# Fitting a nanobody to a DUF6188 family protein

How can a binder grip a surface where charged and oily side chains sit side by side? This site on a DUF6188 family protein from Thermocrispum mixes acidic loops with strands bearing hydrophobic and basic residues, and covering a charge without giving it a partner costs energy. All structures and outcomes here are computed rather than measured, so real binding may differ.

Target: MDLGVAGQFIAEATGEFALVVRTDGGVEVRVESDFTVSGNRGTVTYSPDTITDSTVFNWLVGKRIIAAVVDDAGALTMTLADGTKISVPPDEEFEAWTLAGPGARKIVSMPGGELTVFSGDK

Starting nanobody: QVQLVESGGGLVQTGGSLRLSCAASGRTFRLRTVGWFRQAPGKEREFVSSIRLHLGITFYANSVKGRFTISRDNAKNTVYLQMNSLKAEDTAVYYCAAALRSRFGGSKEEEYDYWGQGTQVTVSS

Numbering is sequential along each chain, with no antibody scheme. Each round mutates the best design so far and is compared with it.

## Round 1: R32K

Q: Is R32K in CDR1 bad news for binding?

A: Yes, predicted binding suffers. The binder's R32 forms a salt bridge with target E32 and a hydrogen bond to the target F17 backbone. Lysine loses both, merely resting against E32 near the like charge of target R30, and binder R101 loses its bond to target S33. Arginine's branched tip probably serves several partners more easily.

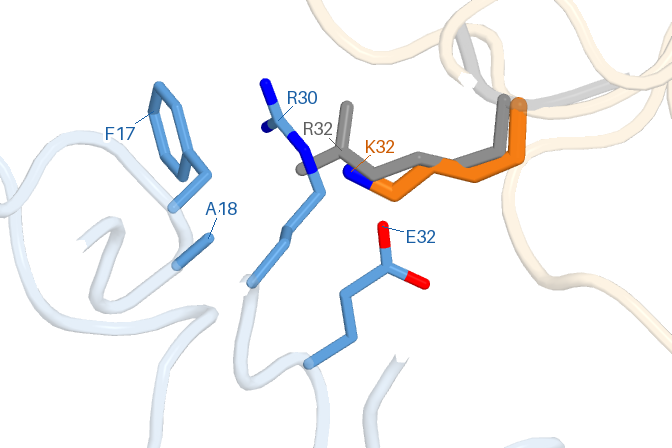
R32K near target F17, R30 and E32, with the old side chain gray, the new one orange and target residues blue. These views use one predicted model apiece and draw its polar contacts as dashes; the text follows the consensus of the predictions, so the two can differ.

## Round 2: S102I

Q: Would the binder bind better or worse after S102I in CDR3?

A: Worse, the model suggests. The binder's S102 lies against target E95, and their backbones share a hydrogen bond. With isoleucine, no reliable pose emerges. Branching close to the backbone may disturb that pairing.

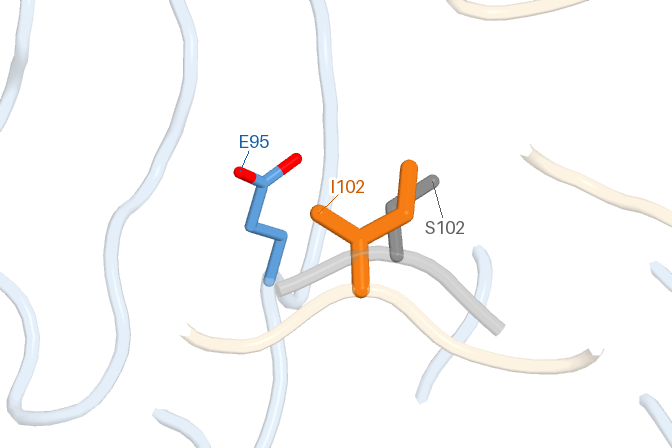
S102I beside target E95.

## Round 3: R103Y

Q: Suppose someone swaps in R103Y. Is that an upgrade?

A: No, a large predicted downgrade. In CDR3, R103 lies against target E93 and F94 and forms a salt bridge with E93. The tyrosine variant cannot be placed with confidence, so this acidic loop may prefer a flexible cation to a neutral ring.

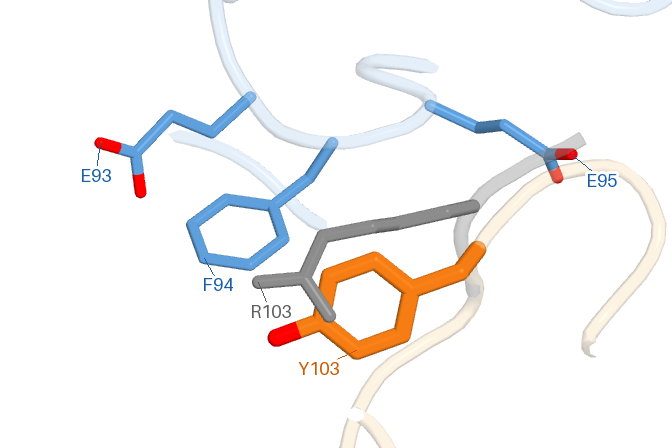
R103Y with target E93, F94 and E95.

## Round 4: S102M

Q: Does S102M spell trouble for binding?

A: No, the prediction is about level. Methionine keeps serine's packing and backbone bond with target E95, although binder F104 loses its own bond to E95 and its contact with target M110 and T116. A longer, unbranched chain seems tolerable, but serine stays.

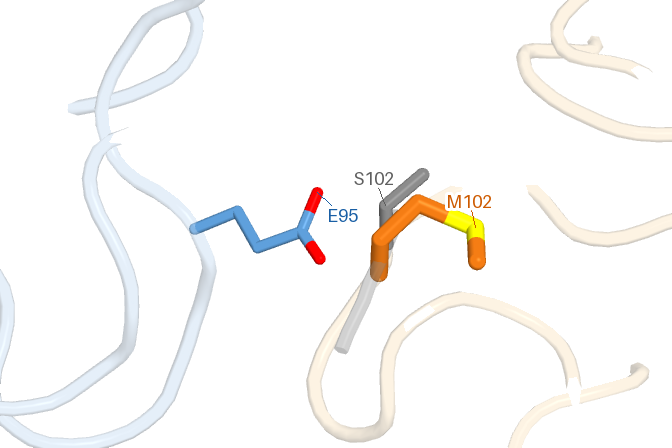
S102M beside target E95.

## Round 5: L55V/R101Y/R103E

Q: Is binding better or worse after L55V/R101Y/R103E?

A: Far worse, by prediction, with no dependable pose. In CDR2, L55 rests on target T98. In CDR3, R101 forms salt bridges with target D49 and D91, and R103 with E93. Removing both cations and adding an acid plausibly clashes with this negative patch, but no mutation can be blamed alone.

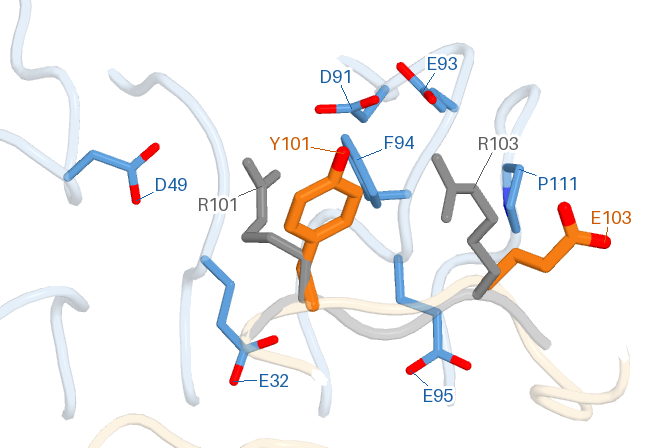
R101Y/R103E, laid onto the earlier design's pose, with target E32, D49, D91, E93 and F94.

## Round 6: F29M/I57F/R103Y

Q: Would F29M/I57F/R103Y be an upgrade?

A: No, a steep computed downgrade, and the pose is uncertain. Beforehand, F29 in CDR1 touches target F17, while I57 in CDR2 sits against target K106 and F118. R103Y does comparable damage alone, so little can be learned about the other two mutations.

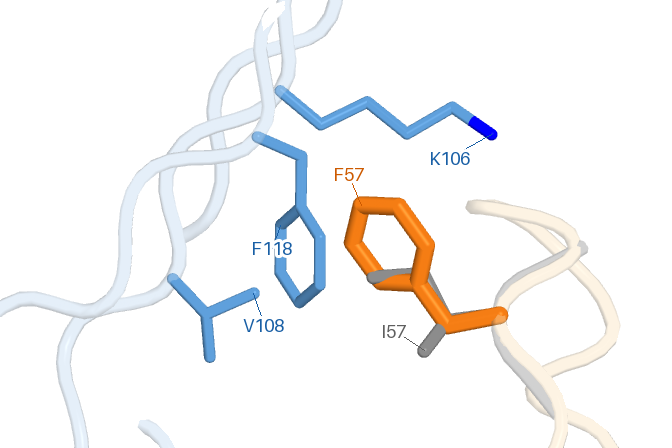
I57F, laid onto the earlier design's pose, with target K106, V108 and F118.

## Round 7: L55A

Q: Is L55A bad news?

A: Yes, binding is expected to weaken. The binder's L55 covers target T98 and makes a backbone hydrogen bond to target K106. The alanine variant has no trustworthy pose, perhaps because a methyl group covers too little of these strands.

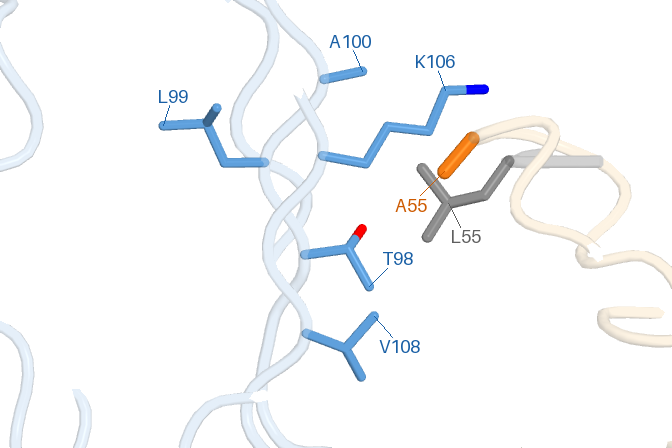
L55A with target T98, A100, K106 and V108.

## Round 8: I57V/S102Q/R103P

Q: Does I57V/S102Q/R103P leave binding better or worse?

A: Much worse in the model, which finds no convincing pose. Valine shortens the side chain touching target F118, glutamine enlarges the one at target E95, and proline removes the charge facing target E93 while stiffening CDR3. Any of them could contribute.

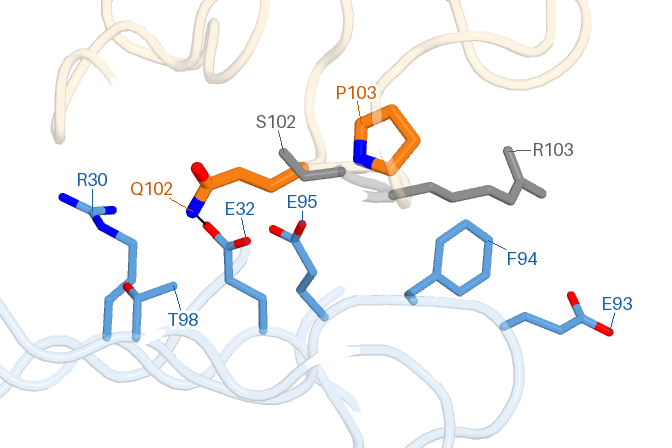
S102Q/R103P with target E32, E93, F94 and E95.

## Round 9: F29A/V34T/L55I

Q: Suppose F29A/V34T/L55I goes in. Is that an upgrade?

A: Yes, a predicted upgrade, and all three are carried forward. The binder's I55 keeps leucine's contacts and adds packing against target A100 and K106. Binder A29 still touches target F17, and binder position 34 has no steady contact before or after. The gain comes despite binder R101 losing its bonds to target S33 and D49. Isoleucine's broader fit may help, but its effect is not isolated.

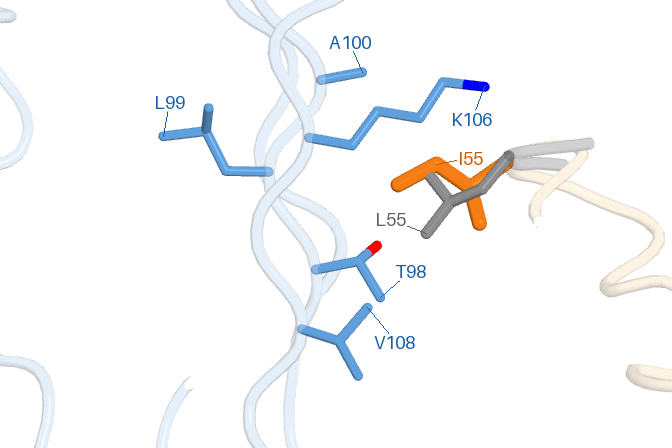
L55I with target T98, A100, K106 and V108.

## Round 10: S102H

Q: Is S102H bad news for binding?

A: Yes, modelled binding drops. Histidine loses serine's backbone bond with target E95 and only grazes E95 and F94, while binder R103 slips off F94. Methionine keeps that bond and holds level, so shape probably matters more than size.

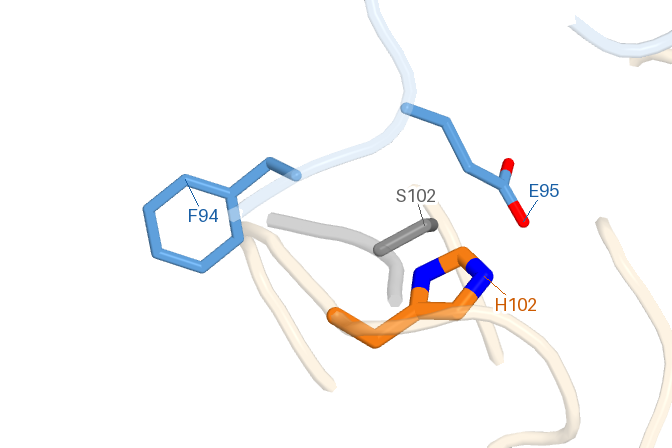
S102H with target F94 and E95.

## Round 11: G56A

Q: Would binding be better or worse after G56A in CDR2?

A: Neither, it is predicted to be similar. Glycine and alanine both just brush target K106. The added methyl group finds no new partner and is not kept.

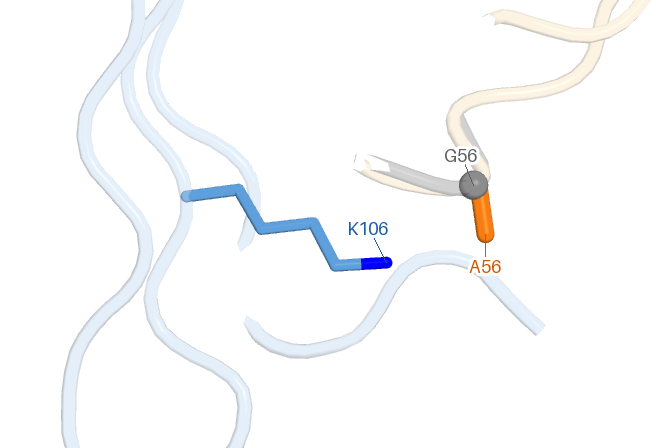
G56A beside target K106.

## Round 12: G56T

Q: Would swapping in G56T be an upgrade?

A: No, the prediction is more of a wash. Threonine gains a backbone hydrogen bond to target K106 as binder I55 loses one. Binder R101 regains its salt bridge with target D49, and binder R103 settles against target E93, without a net benefit. Glycine stays.

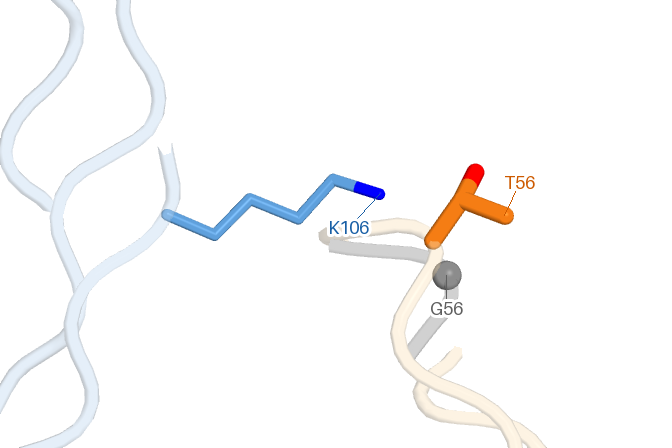
G56T beside target K106.

## Round 13: R52H

Q: Is R52H in CDR2 bad news?

A: No, good news: predicted binding rises, and the mutation is kept. Histidine replaces arginine's salt bridge to target E95 with a hydrogen bond. Binder R101 regains target S33, and binder R103 and F104 gain packing on target E93 and E95 respectively, though binder I55 stops packing on target K106. The compact ring may leave CDR3 more room to settle.

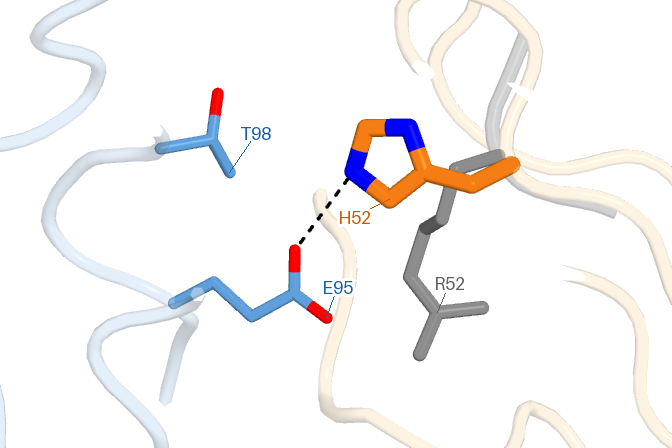
R52H with target E95 and T98.

## Round 14: I55L/R101N/S102T

Q: Does the binder fare better or worse with I55L/R101N/S102T?

A: Far worse, according to the model, and no clear pose remains. The binder's R101 bonds to target D91, S33 and the E32 backbone, and asparagine lacks its reach and charge. That is a plausible cause, but the binder residues facing target T98 and E95 change too.

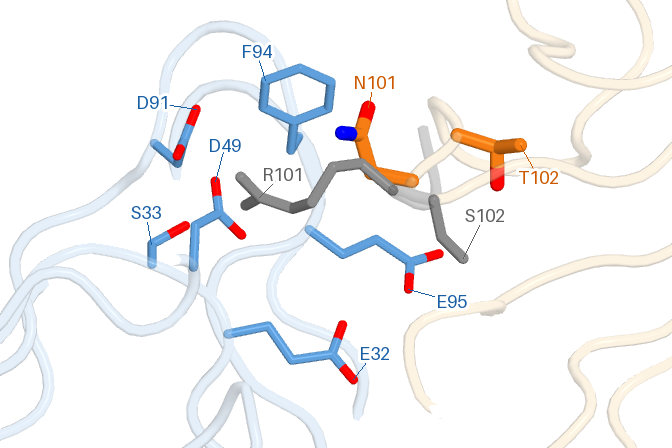
R101N/S102T, laid onto the earlier design's pose, with target E32, S33, D91, F94 and E95.

## Round 15: G56D

Q: Suppose someone tries G56D. Is that an upgrade?

A: Yes, a computed upgrade, and it is carried forward. Where glycine skims target K106, aspartate makes a backbone hydrogen bond. Binder I55 gives up its own bond to K106 but packs against it and target A100, while binder F104 loses contact with target E95. Threonine makes the same bond without benefit, so a short acid near the lysine may be what helps, although no salt bridge appears.

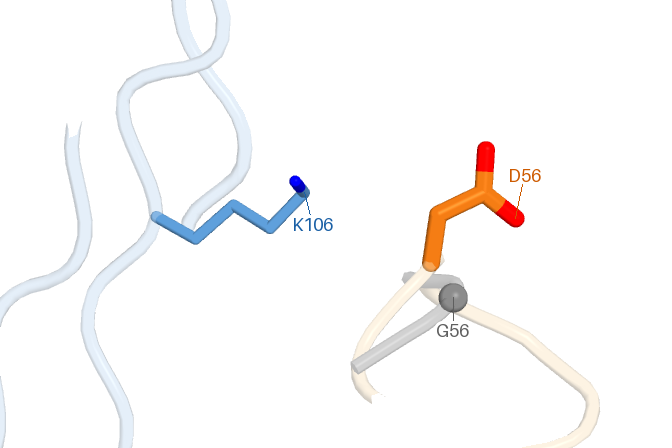
G56D beside target K106.

## Round 16: H52R/D56G/L100E

Q: Is H52R/D56G/L100E bad news for binding?

A: Yes, predicted binding falls sharply. Binder R52 restores the salt bridge with target E95, and G56 again hardly meets target K106. Binder position 100, in CDR3, makes no steady contact either way. Binder R101 recovers target D49 but loses its hydrogen bonds to target E32 and S33. Two favorable mutations are undone together, so the share due to L100E is unknown.

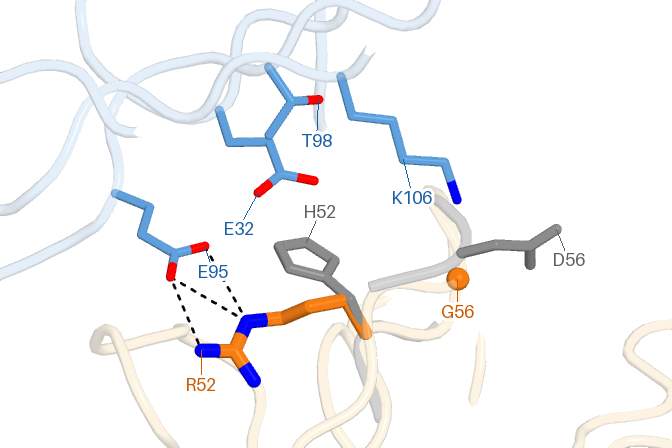
H52R/D56G with target E32, E95, T98 and K106.

## Round 17: D56E

Q: Would binding be better or worse after D56E?

A: Worse, the prediction says. Glutamate keeps the charge but makes only glancing contact with target K106, whose backbone bond returns to binder I55. Charge alone seems insufficient, and the longer chain may place it poorly.

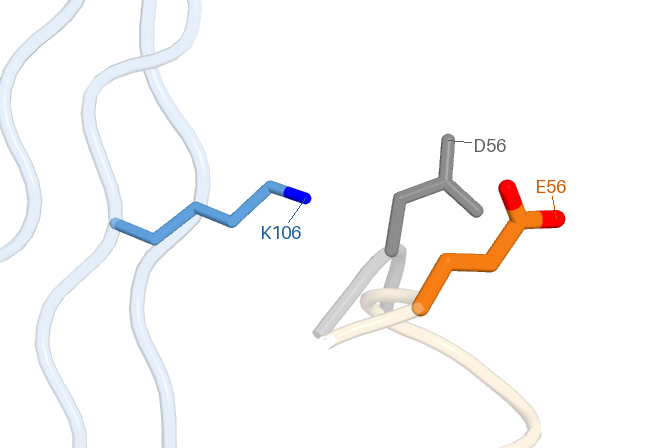
D56E beside target K106.

## The best design

The best design overall comes from round 15 and carries F29A/V34T/R52H/L55I/G56D. It has a confidently modelled interface and is predicted to bind far better than the starting nanobody.

Its sequence: QVQLVESGGGLVQTGGSLRLSCAASGRTARLRTTGWFRQAPGKEREFVSSIHLHIDITFYANSVKGRFTISRDNAKNTVYLQMNSLKAEDTAVYYCAAALRSRFGGSKEEEYDYWGQGTQVTVSS

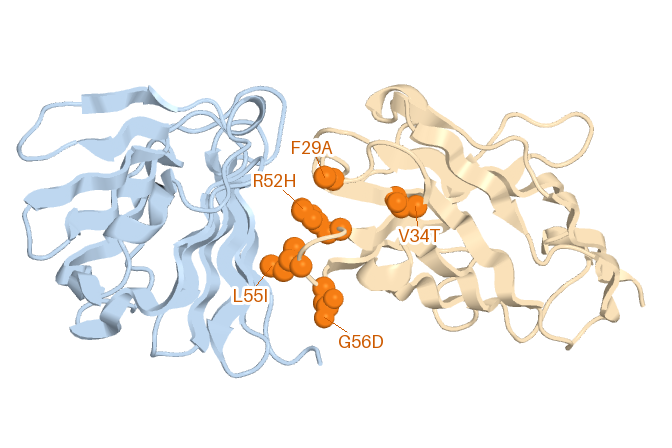
The final complex, with the target pale blue, the binder pale orange and side chains that differ from the start as orange spheres.

## What this target wants

At the acidic loops, the predictions favor arginines: binder R32 against target E32, R101 against D91, and R103 along E93 and F94, though the evidence for R101 comes only from combined mutations. Around target E95, they favor a compact hydrogen-bonding histidine at binder position 52 and a residue at 102, such as serine, that preserves the backbone pairing.

On the strands, the favored design is largely hydrophobic. Binder I55 covers target T98 and A100, I57 meets K106 and F118, and F104, never mutated here, lies across V108, M110, T116 and F118. Beside target K106, aspartate does best among the residues tried at binder position 56.

The predictions argue against lysine at binder position 32, alanine at 55, glutamate at 56, isoleucine or histidine at 102, and tyrosine at 103. Overall, they favor side chains whose length and shape suit the site as well as their charge does.